# Fitting a nanobody to a TfoX N-terminal domain

How does a binder cover greasy side chains when charged ones lie right beside them? That is the problem at this site on a TfoX N-terminal domain-containing protein from a Gemmatimonadota bacterium. Its strands and loops mix aromatic and aliphatic groups with acids and backbone atoms, and shielding a polar group from water is costly unless it finds a new partner.

Target sequence: MGFLCLRVEEQFFATCDHRTGELMVKLPRERVQELIDGGSAHPFAPSGQVFREWALVPERDEQRWAGLMAEARSFMEGT

Starting nanobody (VHH): QVQLQESGGGLVQPGGSLRLSCAASGSSISAYFLGWYRQPPGKQREWVATIPNVSDIQYADSVKGRFAISRDNAKNTVYLQMNDLKPEDTAVYYCNAQYFRTPSWGQGTQVTVSS

Co-folded model of the target and the binder:
Amino acid sequence: MGFLCLRVEEQFFATCDHRTGELMVKLPRERVQELIDGGSAHPFAPSGQVFREWALVPERDEQRWAGLMAEARSFMEGT
Amino acid sequence: QVQLQESGGGLVQPGGSLRLSCAASGSSISAYFLGWYRQPPGKQREWVATIPNVSDIQYADSVKGRFAISRDNAKNTVYLQMNDLKPEDTAVYYCNAQYFRTPSWGQGTQVTVSS
């Protein structure tokens, strides 16, 4: 069993809160909107200001998180 | 729990510049979304700028082009460079560190822009 999160990298693109089971992940704007529209993520909007390239994924699912983190890594490498 | 301490406020003439600093302790800021808010006299606190830990820096329209937020994770510090200051920028400025939905706030530093 591997941990998919609890890491902060210098090129931070994903982190999770192990206590709550939430994942925060940086993805292209359109992909974030797809996840929100499909009900699998929430917008990240602290204090009401929306970050369109960040998705808050509310439930722990190791396979889904691994896929999203791989997408995020690819996004960061392409930018 | 991260602790935040602002500095760099003061009295400045219109058109002038100030650089605010926010030193963090107790935790590394590298996992936090960092921001600045301000509370003008007699008004509610309002958002000024946010810098995520990578990119996607955002500014309130009223400060866009005049203010610049930056962060130095090695020094555990976030900055707000304020240029072309106007009297309406007068406020107590607060540093914010956001971990998911949980905010941490500094005690504030006064900025006064007056002739």

Numbering runs sequentially along each chain, without an antibody scheme. All structures and outcomes here are computed, not measured. Each design is compared with the parent, the best design up to that point, and every substitution is in the binder.

At the start, binder F33 in CDR1 sits among target aromatics, CDR2 lies over target F51 and W54, and binder F100 in CDR3 touches the strands around target D17 and M24.

## 1. N53->M

We look first at N53->M in CDR2, and the prediction is enhanced binding. The asparagine rests against target F12, whereas methionine reaches target T15 and W54. Nearby, binder V54 gains contact with target K26 and W54, and binder Y99 hydrogen-bonds to the target C16 backbone. A flexible, nonpolar chain probably suits the tryptophan's surroundings better than an amide does. This design becomes the parent.

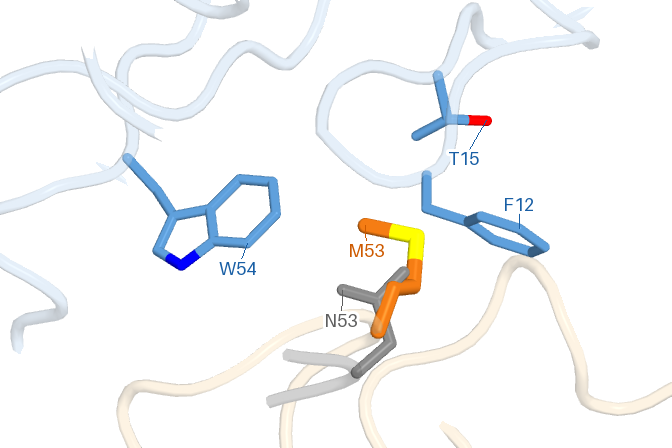
N53->M near target F12, T15 and W54, with the old side chain gray, the new one orange and target residues blue. Here and below, any dashes link polar atoms that lie close in one sampled model; the text goes by what most predictions agree on, which may be fewer bonds.

## 2. Y99->R

Y99->R in CDR3 renders the modelled binder less sticky toward the target. Tyrosine lies against target D17 and R19 and hydrogen-bonds to the backbone of C16 and H18. Arginine keeps the C16 bond and adds a salt bridge to target E9 and a hydrogen bond to T15. These attractive contacts apparently fail to make up for the lost ring, and Y99 stays.

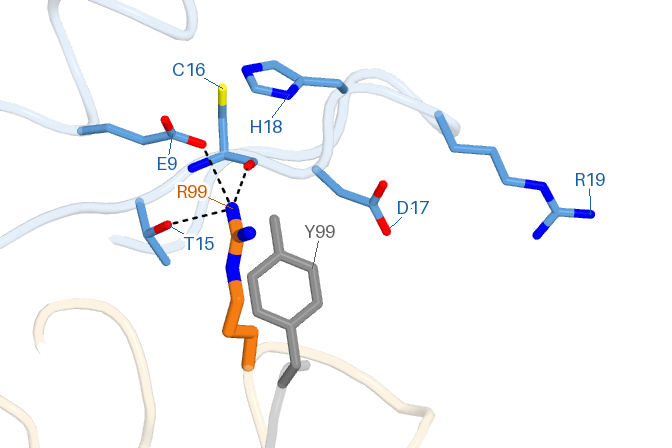
Y99->R with target E9 and T15 through R19.

## 3. Y99->N

With Y99->N included, the binder is expected to underperform the parent. The short amide only grazes target T15, giving up tyrosine's backbone bonds and its contact with target D17 and R19. It seems too small to cover this surface, so the parent is unchanged.

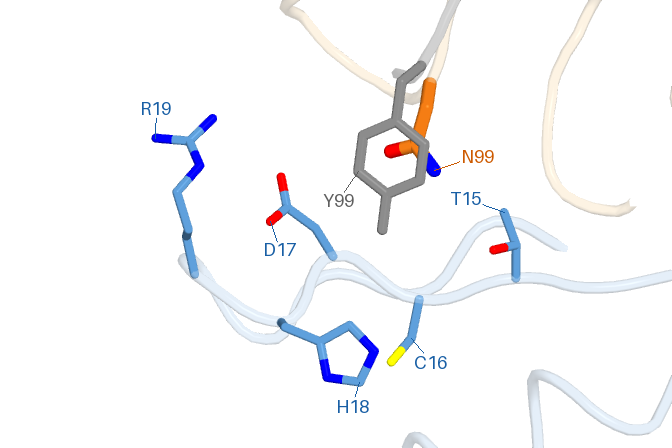
Y99->N beside target T15 through R19.

## 4. S30->R and S55->G

Together, S30->R in CDR1 and S55->G in CDR2 produce tighter predicted binding than the parent. Serine 30 has no lasting contact, while arginine just reaches target E9. Serine 55 brushes target K26 and M76, and glycine brushes only K26. In the framework, binder W47 gains contact with target S47 as binder Y37 loses its hydrogen bond there.

Charge attraction or a more flexible loop could help, but neither substitution can be credited alone. Both carry forward.

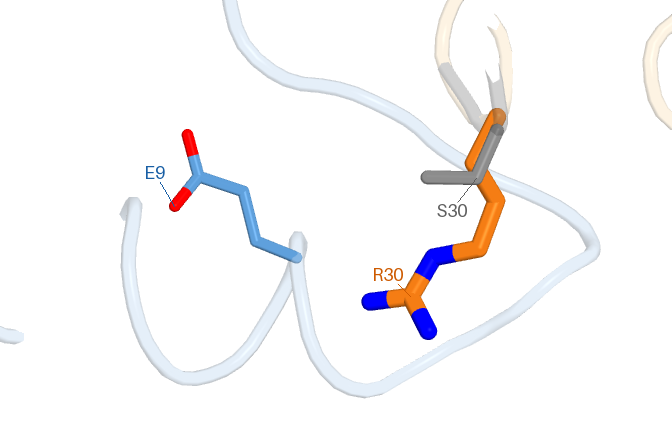
S30->R near target E9.

## 5. G55->R

Predicted binding strength for G55->R seems level with the parent. Where glycine only skims target K26, arginine lies along target M76 and T79 and hydrogen-bonds to T79. The cost of ordering a long side chain may offset those additions. G55 remains.

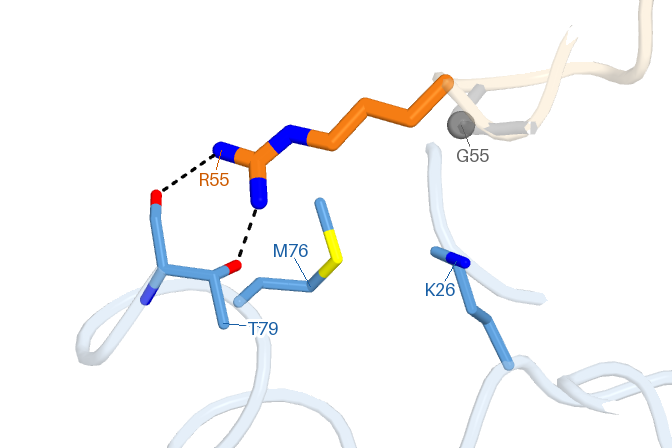
G55->R with target K26, M76 and T79.

## 6. F100->Y

What F100->Y produces in CDR3 is much weaker predicted binding. Phenylalanine nestles among target T15, C16, D17, E22, L23, M24 and L56. Tyrosine gains a hydrogen bond to E22 but loses T15 and C16, which suggests that the hydroxyl displaces a closely fitted ring. The parent keeps F100.

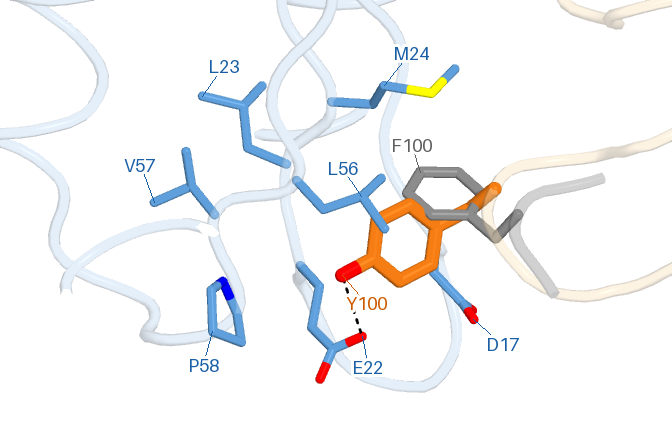
F100->Y among target D17, E22, L23, M24 and L56.

## 7. Y99->F

Next comes Y99->F, which is predicted to enhance binding. The ring stays against target D17, though the bond to the C16 backbone disappears. Elsewhere, binder Q58 gains a hydrogen bond to the target V50 backbone, and binder T102 loses one to target R19. The contacts do not fully explain the gain, but the ring appears more valuable than its hydroxyl. F99 enters the parent.

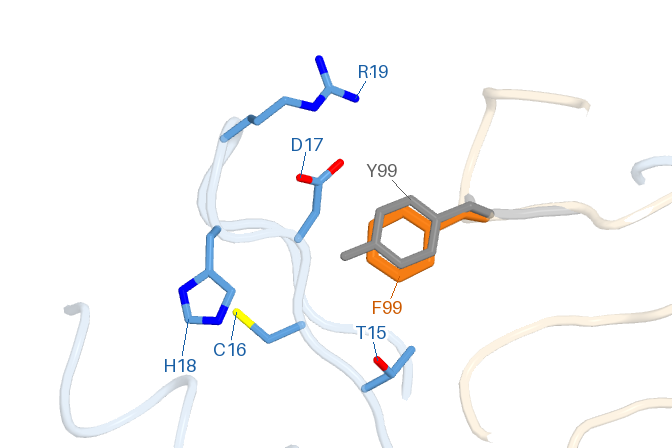
Y99->F alongside target T15 through R19.

## 8. F33->W

F33->W in CDR1 leaves the modelled binder about as sticky as the parent. Both rings contact target F44, F51 and W54, and tryptophan also reaches M24. Meanwhile, binder P52, V54 and Q58 lose contact with target W54, M76 and Q49, respectively. The extra bulk seems tolerated without net benefit, and F33 stays.

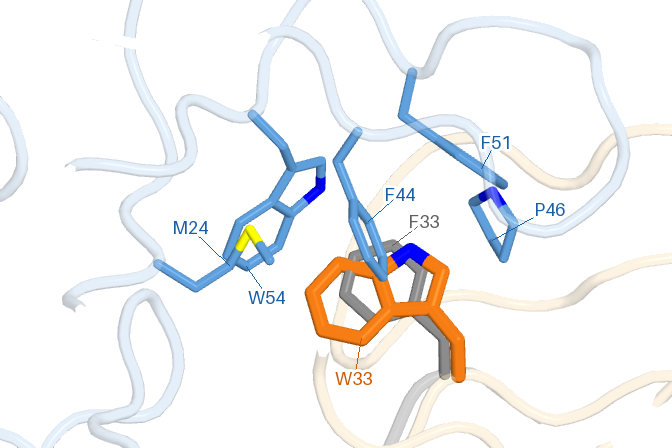
F33->W among target M24, F44, P46, F51 and W54.

## 9. F33->V

As long as it carries F33->V, the binder is expected to fall far short of the parent. Valine retains target F44 but loses F51 and W54. Although hydrophobic, it is probably too short to span this aromatic cluster, and it is dropped.

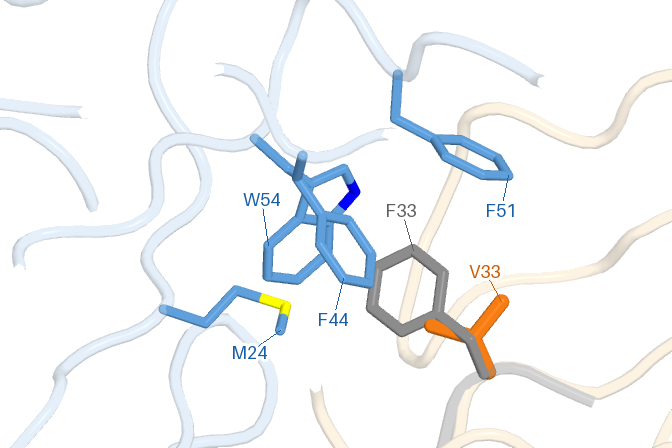
F33->V with target M24, F44, F51 and W54.

## 10. F99->M

Compared with the parent, F99->M produces far looser predicted binding. Phenylalanine rests on target D17, but methionine finds no stable contact, and binder Q58 loses its bond to the target V50 backbone. Together with the arginine and asparagine results, this points to a need for a flat, rigid ring. F99 is retained.

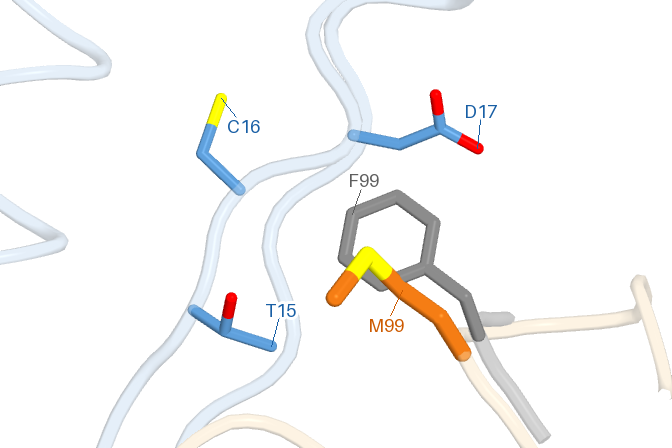
F99->M near target T15, C16 and D17.

## 11. R101->H

Computed binding strength for R101->H in CDR3 comes out higher than for the parent. Arginine forms a salt bridge with target E22 in the starting design, but in the parent it merely brushes target H42 and L56. Histidine hydrogen-bonds to E22, perhaps because its shorter side chain better matches the distance. This design is the new parent.

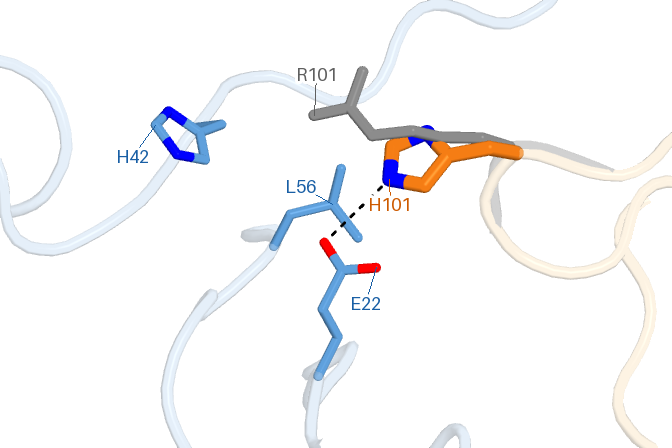
R101->H with target E22, H42 and L56.

## 12. F33->H

F33->H yields much weaker predicted binding to the target. Histidine touches the same target F44, F51 and W54 as phenylalanine, while binder V54 loses target F13 and M76. A smaller, polar ring probably pays more to leave water and gains less from these greasy neighbors. F33 remains.

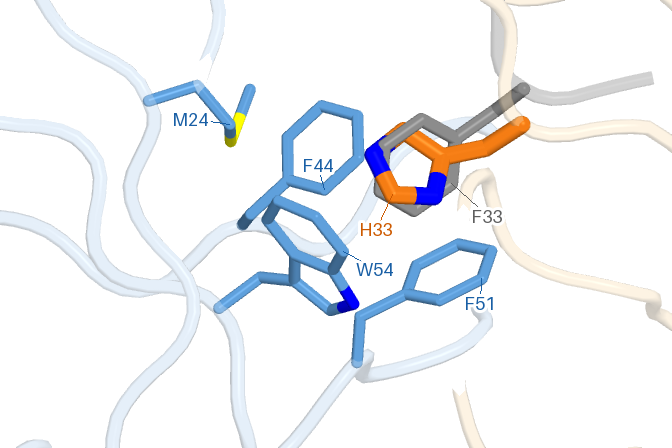
F33->H among target M24, F44, F51 and W54.

## 13. T50->V and P52->I

We turn to T50->V with P52->I in CDR2, a pair predicted to reduce binding sharply. Position 50 still touches target F51, and position 52 still touches F51 and W54. Binder D56 even gains a salt bridge to target K26, although binder W47 and Q58 lose target S47 and Q49, respectively.

These contacts leave the large drop unexplained. Removing proline might loosen the loop, but the two effects cannot be separated. Neither substitution is kept.

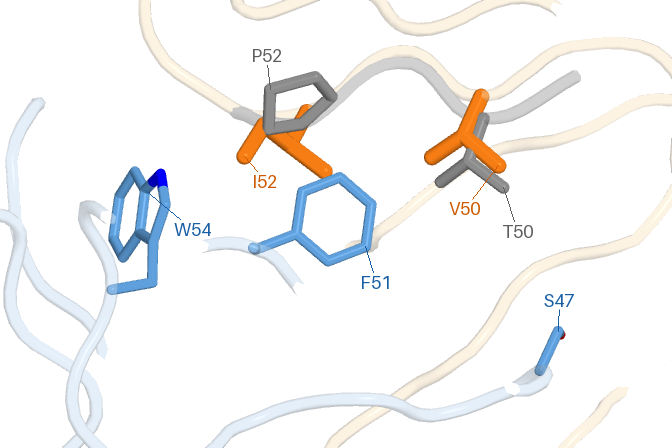
T50->V and P52->I near target S47, F51 and W54.

## 14. R30->I and F100->T

R30->I with F100->T renders the modelled binder far less sticky. Position 30 trades a hydrogen bond to the target E9 backbone for contact with F12. Threonine 100 hydrogen-bonds to target D17 and touches L56, but abandons the rest of the ring's contacts. That lost coverage is a plausible cause, though R30->I may contribute. The parent stands.

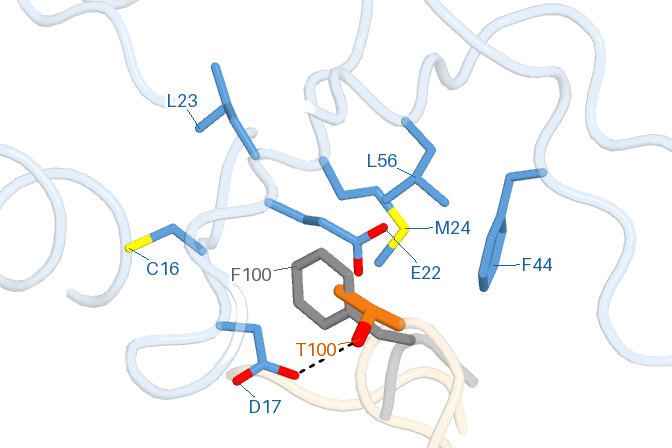
F100->T with target C16, D17, E22, L23, M24, F44 and L56.

## 15. M53->N

With the reversion M53->N, the binder is expected to trail the parent by a wide margin. Methionine lies against target A14, T15 and W54. Asparagine keeps W54 and hydrogen-bonds to T15 but loses A14, and binder V54 loses target F13. As in design 1, nonpolar contact appears to serve better here, so M53 stays.

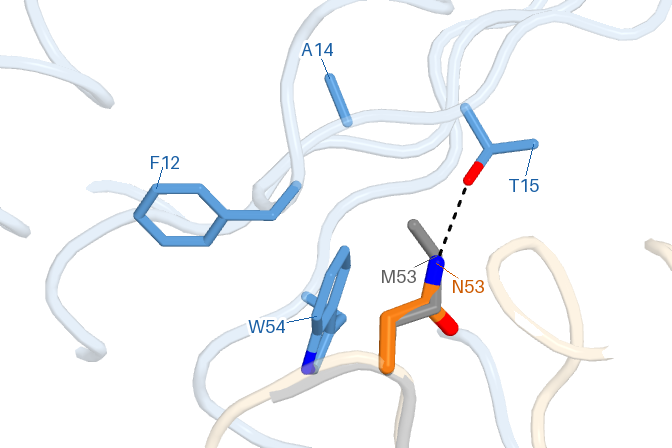
M53->N beside target F12, A14, T15 and W54.

## 16. D56->Y

D56->Y in CDR2 produces predicted binding roughly equivalent to the parent's. Aspartate sits near the like charge of target E53, and tyrosine replaces that pairing with direct contact. Binder V54 and Q58 lose target F13 and Q49, respectively, possibly cancelling any benefit. D56 is kept.

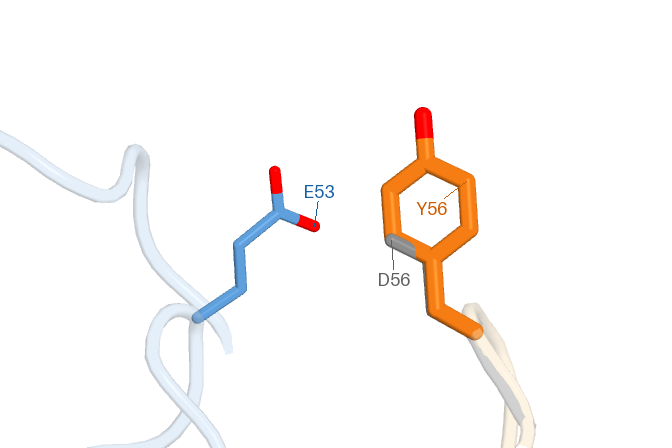
D56->Y next to target E53.

## 17. D56->S

Predicted binding strength for D56->S seems level with the parent. Serine removes the negative charge near target E53 and only lightly touches target F51. Since neither neutral replacement helps, the apparent repulsion probably costs little. The parent is unchanged.

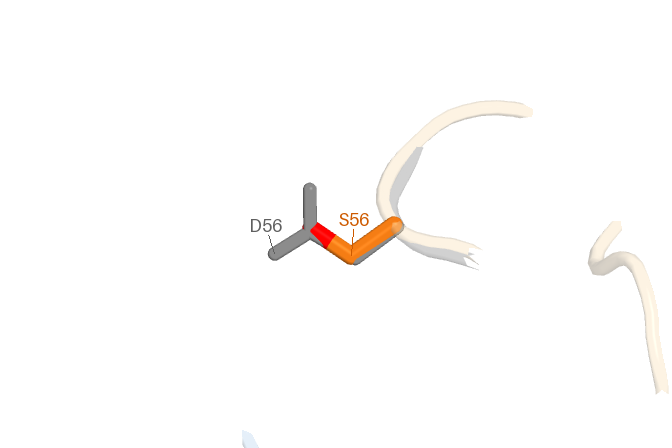
D56->S, with no target residue close enough to be drawn.

## 18. F100->L

What F100->L produces is weaker predicted binding. Leucine keeps target C16, D17, E22 and L56 but loses T15, L23 and M24. It costs less than tyrosine does, consistent with a site that prefers a nonpolar group of phenylalanine's particular shape. F100 stays.

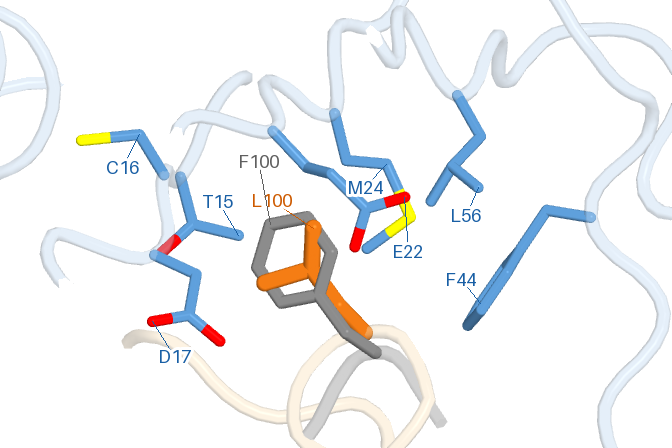
F100->L among target T15, C16, D17, E22, M24, F44 and L56.

## What this target wants from a binder

The best overall is design 11, carrying S30->R, N53->M, S55->G, Y99->F and R101->H. It is predicted to bind far better than the start, with a confidently modelled interface.

Final sequence: QVQLQESGGGLVQPGGSLRLSCAASGSSIRAYFLGWYRQPPGKQREWVATIPMVGDIQYADSVKGRFAISRDNAKNTVYLQMNDLKPEDTAVYYCNAQFFHTPSWGQGTQVTVSS

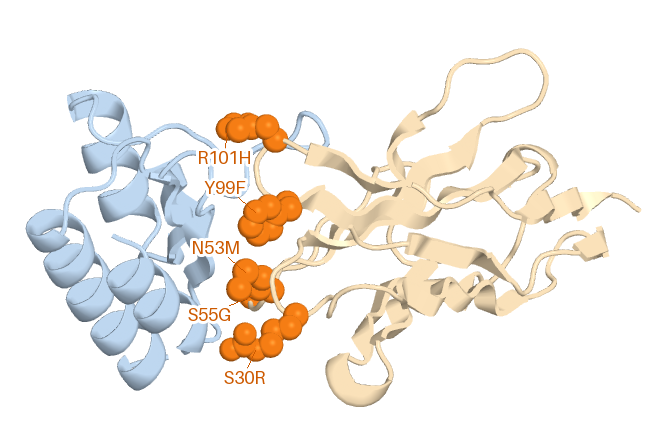
The final complex, with the target pale blue, the binder pale orange and side chains that differ from the start as orange spheres.

The predictions favor an interface carried by well-fitted nonpolar side chains at binder positions 33, 53, 99 and 100. Position 33 needs a large hydrophobic ring, phenylalanine or tryptophan, against target F44, F51 and W54. Methionine suits position 53, beside target A14, T15 and W54. Phenylalanine is preferred both at 99, over target D17, and at 100, between the target strands bearing C16, M24 and L56.

Around this core, the predictions favor histidine at binder 101 as a partner for target E22. Binder R30 with G55, and T50 with P52, are supported only as pairs, while position 56 tolerates each replacement tried.

What the predictions discourage is a small or polar side chain at 33, losing the ring at 99, and shrinking or hydroxylating the ring at 100. At these positions and at 53, well-fitted nonpolar contact appears to be worth more than an added hydrogen bond or salt bridge.